The target is a lipocalin from Rhinella marina.

Target sequence: DVPIQPDFQEDKILGKWYGIGLASNSNWFQSKKQQLKMCTTVITPTADGNLDVVATFPKLDRCEKKSMTYIKTEQPGRFLSKSPRYGSDHVIRVVESNYDEYTLMHTIKTKGNEVNTIVSLFGRRKTLSPELLDKFQQFAKEQGLTDDNILILPQTDSCMSEV

Starting binder sequence: QSLPEQLDDASDEQAKVINEFRKGKISKEKGIKIAESLIKERESLIKKAEALEGKMSSKEEEEWRKNAISDGKDIVYIARELIKKYRNQ

Backbone model:
Amino acid sequence: DVPIQPDFQEDKILGKWYGIGLASNSNWFQSKKQQLKMCTTVITPTADGNLDVVATFPKLDRCEKKSMTYIKTEQPGRFLSKSPRYGSDHVIRVVESNYDEYTLMHTIKTKGNEVNTIVSLFGRRKTLSPELLDKFQQFAKEQGLTDDNILILPQTDSCMSEV
Amino acid sequence: QSLPEQLDDASDEQAKVINEFRKGKISKEKGIKIAESLIKERESLIKKAEALEGKMSSKEEEEWRKNAISDGKDIVYIARELIKKYRNQ
């Protein structure tokens, strides 16, 4: 079982986050790993009590936005989301967050019988301490991911002013 | 099989081939041929997906369409860079 932040406070997760680390065993991740860079993510509440999550990704010639709705479940810190990829469902868990510095997330993507693990590290600032980077990498390994599956996202000034 | 399923299956297969290509498991000449084939195949699928603009039955399907196009463009870019790399060797 994947742990969830105790006494998760949803209102404190809102606002802007930088993508600091990403780890996954999917072929998608492996194929794109060398092109991935730091992104920004803005989390806002919806009128019906869910979360809008808008990520902005730097591409070579543009800033590409992707949006998802995180649907609350009865377990605080656990969300469901419809995947941007066909036929995939995401179960998202906020594993650990101190709200004003970092958030560690775990996502299971399921398509039929195929299951992929995604571990994400977000920061309020573009840099996080070596201890937090190590925590992310150690957690990813505990989830069965290898060093080859783990990426500290290269920093960029592109697309970082999005809110 | 629907077009979104075709796009996802193609993405998964093409990602595996790109990964093998990068690890040097495919010869230079064969790798270039495979990369050129990947570009042609994906550009055809992108054109089909672009032609469906305004024709999707739900917001969810439109998001899938947009993501498939974006993923396809990424794969085409990666394949072209690999061809450049091998031709400069």

All structures and effects on binding described here are computed estimates, and none has been tested by experiment.

## Variant 1: E60D

Problem: Glu60, in the binder's third helix, grazes the target's Lys82. Should E60D be considered a downgrade from the template, the best design so far (here the starting binder)?

Solution: No, it is predicted to be essentially a lateral move, and the template stays. Asp60 makes no lasting target contact, which suggests that the glutamate's light touch contributes little.

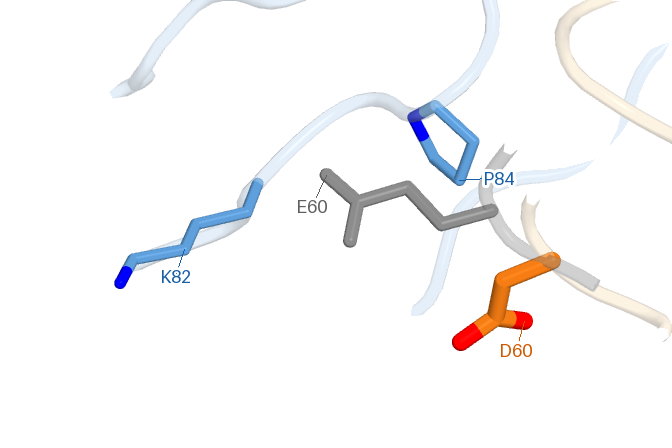
E60D near the target's Lys82 and Pro84, with the old side chain gray, the new one orange and target residues blue. Each close-up shows one of several predicted models, with close polar atoms joined by dashes; the discussion ignores those that don't recur across predictions.

## Variant 2: W64F

Problem: Trp64, in the binder's third helix, lies against the target's loop at Pro84, Arg85 and Tyr86. Does W64F retain less affinity than the template?

Solution: No, it is predicted to hold more, and it becomes the template. Phe64 rests on the target's Tyr86 and Gly87, while the binder's Glu60 settles against Pro84. The smaller ring probably fits this loop more closely.

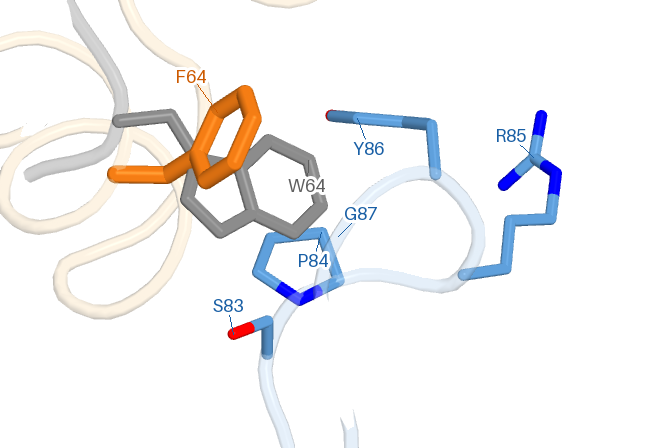
W64F beside the target's loop from Ser83 to Gly87.

## Variant 3: R22V/N67L/D71S

Problem: In the binder's first helix, Arg22 hydrogen-bonds to the backbone of the target's Gln30 and Ser31. In its third, Asn67 brushes the target's Lys66, and Asp71 forms salt bridges with Lys32 and Lys66. R22V/N67L/D71S: keep or toss, binding-wise?

Solution: Toss; predicted binding worsens greatly, and no reliable bound arrangement emerges. Losing the arginine's hydrogen bonds and the aspartate's charge is a plausible cause, though no mutation can be singled out.

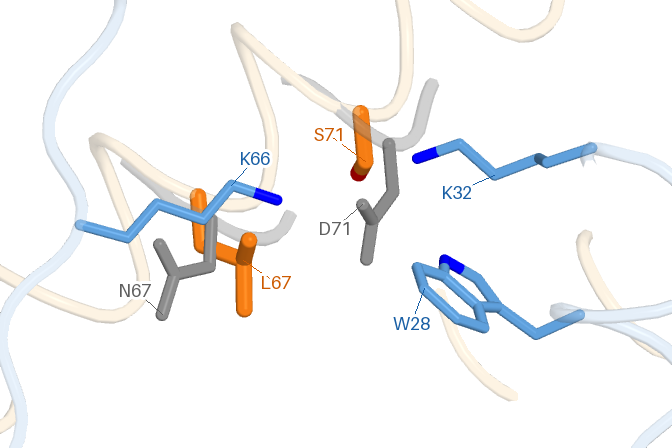
D71S and N67L, overlaid on the template's pose, with the target's Trp28, Lys32 and Lys66.

## Variant 4: N19I/F21L/E29S

Problem: Asn19, in the binder's first helix, hydrogen-bonds to the target's Asn27 and Ser31 and touches Gln30. Nearby Phe21 and second-helix Glu29 have no regular target contact. True or false: relative to the template, N19I/F21L/E29S would favor binding.

Solution: True, by prediction, and this is the new template. Ile19 lies against the target's Asn27, Gln30 and Ser31, while Leu21 and Ser29 stay clear. The binder's Asp12 trades a salt bridge with Lys111 for a hydrogen bond to Asn27, its Ile18 meets Ser31, and its Glu63 bonds to the Ser67 backbone. Nonpolar packing may serve this polar patch better than hydrogen bonds that compete with water, but the credit belongs to the set.

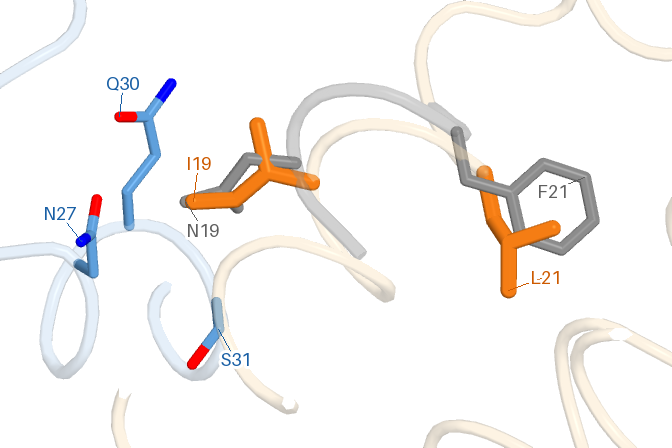
N19I and F21L with the target's Asn27, Gln30 and Ser31.

## Variant 5: Y77V

Problem: Tyr77, in the binder's third helix, leans on the target's Gln35 and Leu60. Is Y77V a step down from the template?

Solution: No, the predicted move is sideways, and Tyr77 stays. Val77 loses touch with the target, but the binder's Glu81 hydrogen-bonds to Gln35, its Glu63 adds a bond to Ser67, and its Asp8 meets Lys111. Either these compensate or the ring adds little.

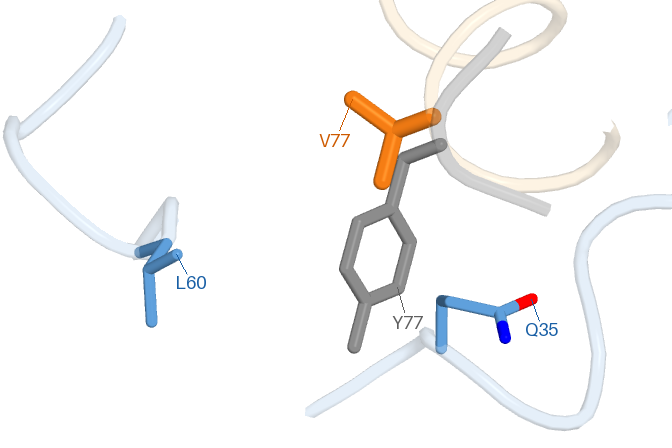
Y77V near the target's Gln35 and Leu60.

## Variant 6: P4L

Problem: Pro4, early in the binder's first helix, rests against the target's Arg85. Does P4L have less affinity than the template?

Solution: No, it is expected to have more, and it is carried forward. Leu4 has no persistent target contact, so the benefit seems indirect. The binder's Glu5 now forms a salt bridge with Arg85, its Asp8 touches Lys111, and its Glu61 meets Pro84. Removing the rigid proline may let the start of the helix settle differently.

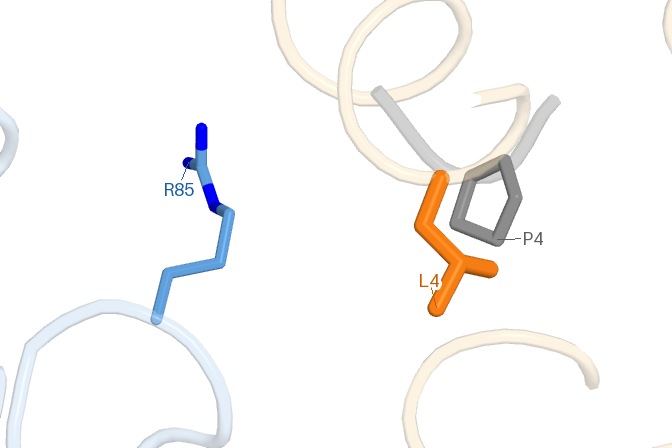
P4L beside the target's Arg85.

## Variant 7: R42Q/I78L/Y86L

Problem: Ile78, in the binder's third helix, sits against the target's Lys32 and Gln35. The binder's Arg42 (second helix) and Tyr86 (third) make no sustained target contact. For binding, is R42Q/I78L/Y86L one to keep or toss?

Solution: Keep; modeled binding improves, making this the template. Leu78 has the same partners as isoleucine, and Gln42 and Leu86 remain off the interface. The binder's Ile75 now reaches Lys32, and its Asp12 returns from Asn27 to Lys111, while its Glu5 lets go of Arg85 and its Asp8 packs less against Lys111. A snugger fit around Lys32 may help, but these mixed changes do not identify a responsible mutation.

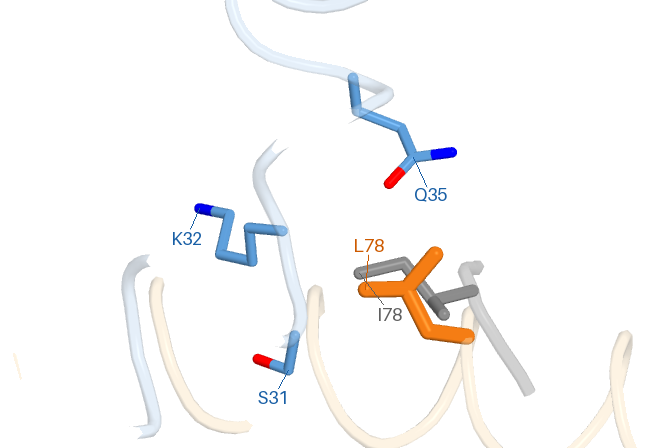
I78L with the target's Ser31, Lys32 and Gln35.

## Variant 8: L78F

Problem: The binder's Leu78 nestles against the target's Lys32 and Gln35. True or false: L78F would favor binding over the template.

Solution: False; it is predicted to disfavor binding strongly, so Leu78 stays. The variant cannot be placed on the target with confidence. A site that accepts isoleucine and leucine may lack room for a rigid aromatic ring.

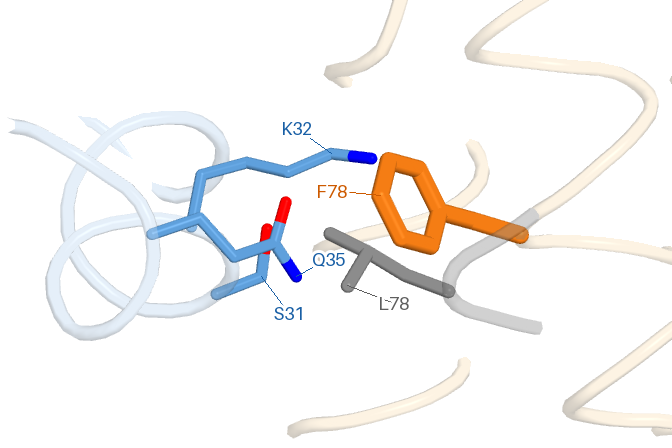
L78F with the target's Ser31, Lys32 and Gln35.

## Variant 9: E60W

Problem: The binder's Glu60 now skims the target's Lys82, Ser83 and Pro84. Should E60W count as a downgrade from the template?

Solution: Yes, a predicted downgrade, and it is set aside. Trp60 reaches the target's Ile71, but the binder's Glu63 loses its hydrogen bond to the Ser67 backbone. Since aspartate was tolerated here, added bulk or lost charge may be what unsettles this stretch of helix.

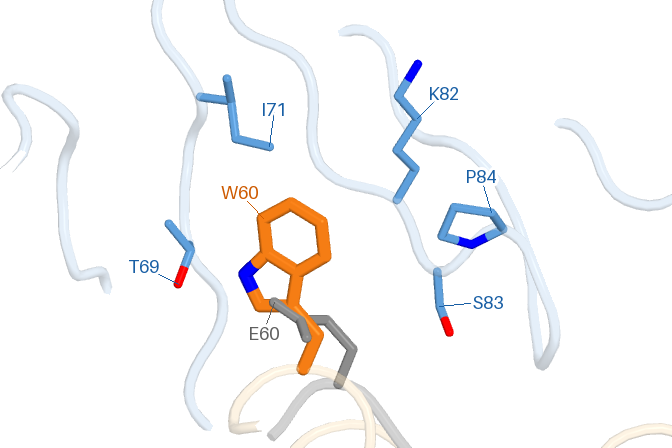
E60W with the target's Thr69, Ile71, Lys82, Ser83 and Pro84.

## Variant 10: D71P

Problem: The binder's Asp71, midway along the third helix, hydrogen-bonds to the target's Trp28 and pairs with Lys66. Does D71P retain less affinity than the template?

Solution: Yes, far less in the prediction, so Asp71 stays. Pro71 merely rests on Trp28, and the binder shifts. Its Ile75 meets Trp28 and its Asp12 bonds to Asn27, but Asp9 and Asp12 lose the target's Lys111, and Glu63 loses the Ser67 backbone. Proline probably distorts the helix while removing an acid that, like the one lost in D71S, complements the target's lysines.

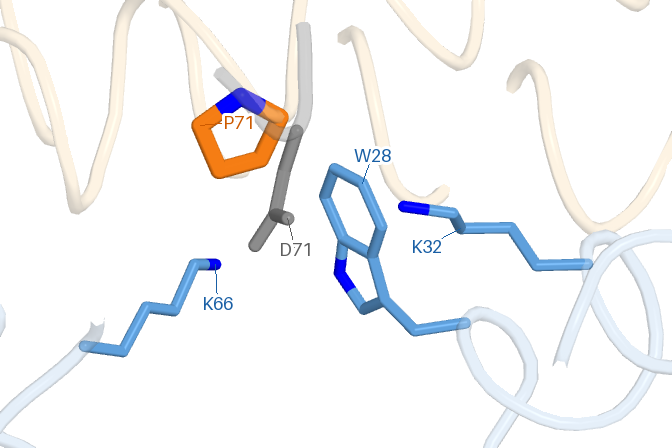
D71P with the target's Trp28, Lys32 and Lys66.

## Variant 11: N67M

Problem: Asn67, in the binder's third helix, lies along the target's Lys66. N67M: keep or toss, as far as binding goes?

Solution: Toss; computed binding worsens. Met67 only brushes Lys66, and the binder's Glu63 gives up a hydrogen bond to the target's Ser67. A compact polar side chain seems to suit this charged surface better than a longer, greasy one.

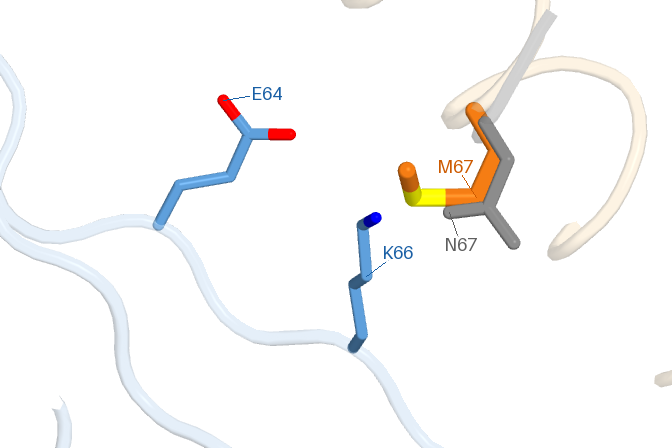
N67M near the target's Glu64 and Lys66.

## Variant 12: D9W/E61W/L78Y

Problem: Asp9, in the binder's first helix, forms a salt bridge with the target's Lys111. In the third helix, Glu61 grazes the target's Pro84 and Tyr86, and Leu78 contacts Lys32 and Gln35. True or false: D9W/E61W/L78Y would favor binding relative to the template.

Solution: False; predicted binding falls sharply, with no dependable model of the complex, and the template stands. Given the result with Phe78, tyrosine there could be enough, though either tryptophan may contribute.

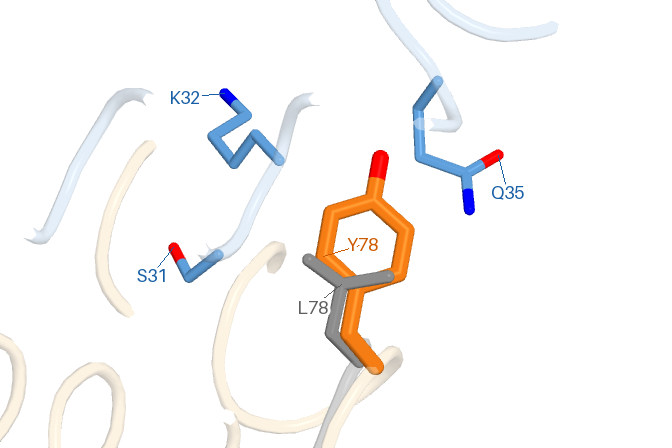
L78Y with the target's Ser31, Lys32 and Gln35.

## Variant 13: D74W

Problem: Asp74, in the binder's third helix, lies against the target's Lys32 and forms salt bridges with it and Lys59. Would D74W be a downgrade from the template?

Solution: Yes, a large predicted downgrade, so Asp74 remains. Trp74 covers Lys32, Gln35 and Lys59 but cannot balance the lysines' charge. The binder's Asp71 gains Lys32 while losing Trp28, its Tyr77 meets Leu60, and its Glu63 loses the Ser67 backbone. Broad contact apparently cannot replace a small, well-placed acid.

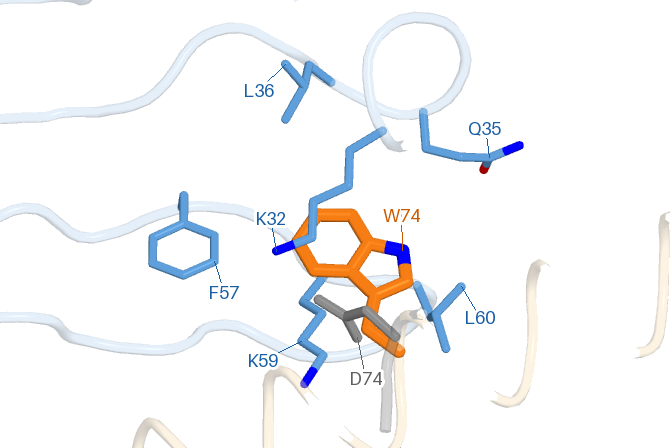
D74W among the target's Lys32, Gln35, Leu36, Phe57, Lys59 and Leu60.

## Variant 14: K16R/K59H/D74E

Problem: The binder's Lys16 (first helix) lightly touches the target's Asn27, and its Lys59 (third helix) grazes Asp52. Its Asp74 pairs with the target's Lys32 and Lys59. Does K16R/K59H/D74E hold less affinity than the template?

Solution: Yes, it is predicted to hold much less, and it is dropped. Arg16 still brushes Asn27, His59 has no stable contact, and Glu74 keeps the salt bridges without nestling against Lys32. The binder shifts, gaining contacts with the target's Gln30 and Arg85, but its Asp9 leaves Lys111, its Glu5 leaves Tyr86, and its own Lys66 nears the like-charged target Arg62. Glutamate's extra length may push the helix out of place, though it is not tested alone.

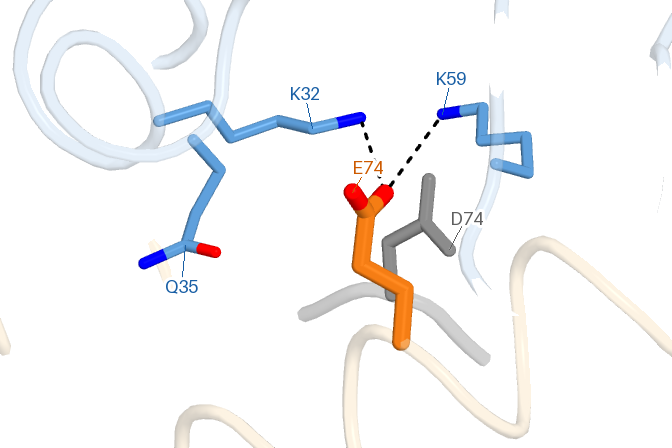
D74E with the target's Lys32, Gln35 and Lys59.

## Variant 15: K59L/E61Q/D74A

Problem: Along the binder's third helix, Lys59 and Glu61 make glancing contacts, the former with the target's Asp52 and the latter with Pro84 and Tyr86. Asp74 bridges the target's Lys32 and Lys59. K59L/E61Q/D74A: keep or toss for binding?

Solution: Toss; predicted binding is far weaker, and the binder finds no convincing position. Alanine cannot make Asp74's salt bridges, which is the likeliest explanation, although the other mutations cannot be excluded.

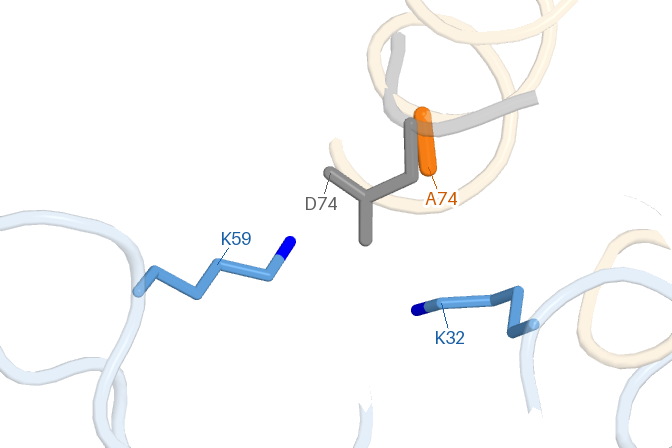
D74A, overlaid on the template's pose, with the target's Lys32 and Lys59.

## Variant 16: F64W

Problem: The binder's Phe64 sits against the target's Pro84, Tyr86 and Gly87. True or false: in the current template, F64W would favor binding.

Solution: False; it is expected to disfavor binding, so Phe64 stays. Trp64 lies on Pro84 and Arg85 instead. The binder's Glu5 moves from the target's Tyr86 to Arg85, and its Asp8 and Asp9 lose their salt bridges to Lys111. The larger ring may hold the first helix away from that lysine, and the preference for phenylalanine agrees with variant 2.

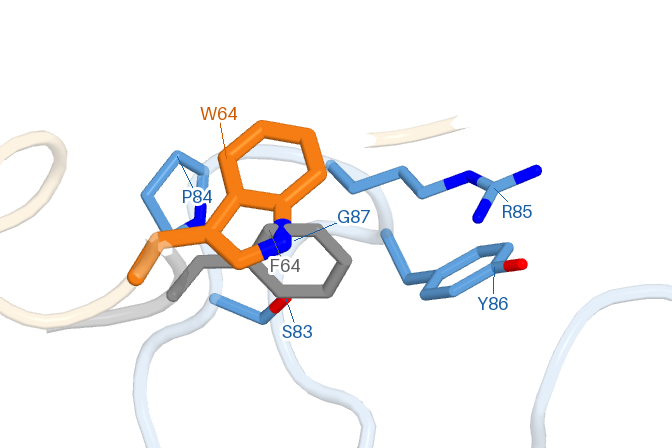
F64W beside the target's loop from Ser83 to Gly87.

## Variant 17: A15L/I19L/D74N

Problem: In the binder's first helix, Ala15 touches the target's Asn27, and Ile19 spans Asn27, Gln30 and Ser31. In its third, Asp74 pairs with the target's Lys32 and Lys59. Should A15L/I19L/D74N be seen as a downgrade from the template?

Solution: Yes, a steep one by prediction, with no trustworthy bound structure, and the template is unchanged. Asparagine keeps aspartate's size but lacks its charge, and the leucines may crowd Asn27. Their separate effects are unknown.

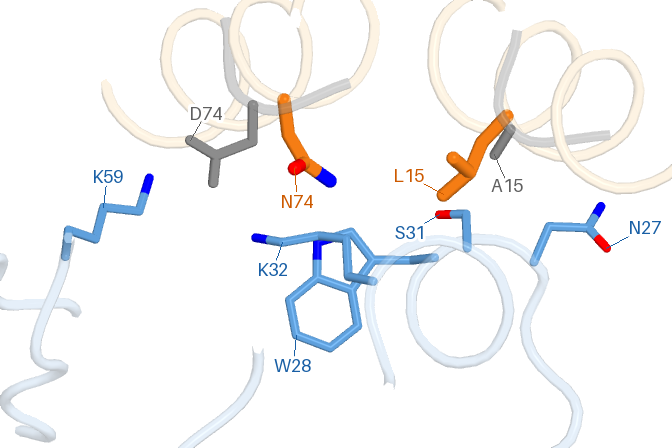
D74N and A15L, overlaid on the template's pose, with the target's Asn27, Trp28, Ser31, Lys32 and Lys59.

## Variant 18: K16S/E61I/N67W

Problem: The binder's Lys16 skims the target's Asn27, its Glu61 skims Pro84 and Tyr86, and its Asn67 rests on Lys66. Does K16S/E61I/N67W retain less affinity than the template?

Solution: Yes, far less is predicted, and it is not kept. Ser16 still grazes Asn27, Ile61 loses contact, and Trp67 lies on the target's Lys66 and Met68. The binder's Phe64 gains Arg85 and its Asp71 gains Lys32, but its Glu63 loses its packing and backbone bond with Ser67. As with Met67, a larger residue may disturb Glu63, though the other mutations could share the blame.

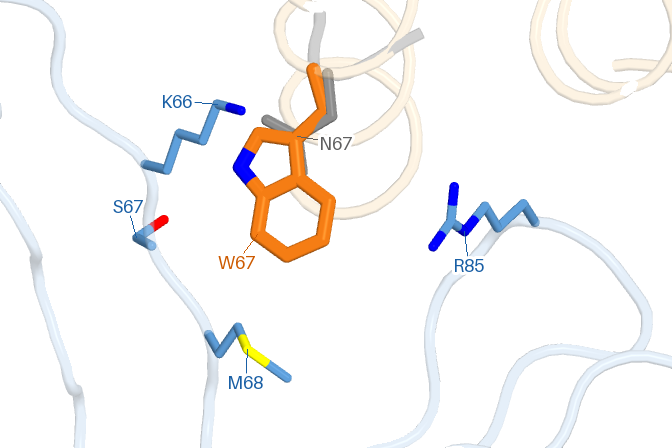
N67W with the target's Lys66, Ser67, Met68 and Arg85.

## The resulting binder

The best design overall is variant 7, which carries P4L/N19I/F21L/E29S/R42Q/W64F/I78L/Y86L. It is predicted to bind far better than the starting binder, through a confidently modeled interface.

Final binder sequence: QSLLEQLDDASDEQAKVIIELRKGKISKSKGIKIAESLIKEQESLIKKAEALEGKMSSKEEEEFRKNAISDGKDIVYLARELIKKLRNQ

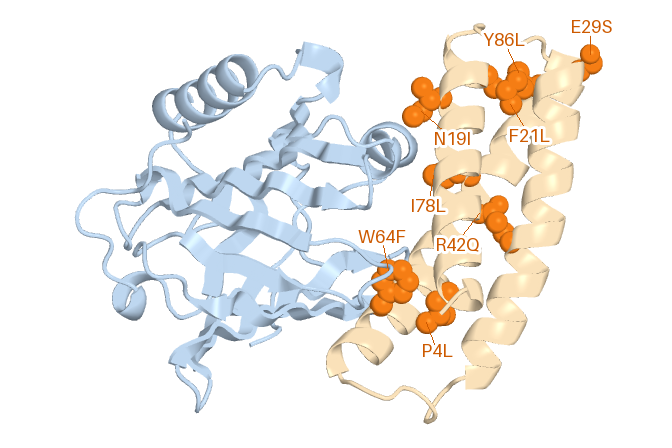
The whole final complex, with the target pale blue, the binder pale orange and side chains that differ from the start as orange spheres.

## What this target wants

The predictions favor short acids facing the target's lysines. On the binder's third helix, Asp74 pairs with Lys32 and Lys59, and Asp71 with Lys66 while hydrogen-bonding to Trp28. Every variant replacing either fares far worse, though often with other mutations present. On the first helix, Asp8, Asp9 and Asp12 gather around the target's Lys111.

Among nonpolar contacts, the predictions favor moderate size: phenylalanine over tryptophan at binder position 64, against the target's Pro84, Tyr86 and Gly87, and an aliphatic residue at 78, beside Lys32 and Gln35. Ile19 against the target's Asn27, Gln30 and Ser31 is supported only as part of a set, while leucine in place of the binder's Pro4 seems to help indirectly.

The predictions also favor keeping a compact polar residue at binder position 67 and preserving Glu63's hydrogen bonds to the target's Ser67, which several weaker variants disrupt. They argue against proline at binder position 71 and against large aromatic rings at 60, 74 and 78, where added bulk brings no gain in modeled binding.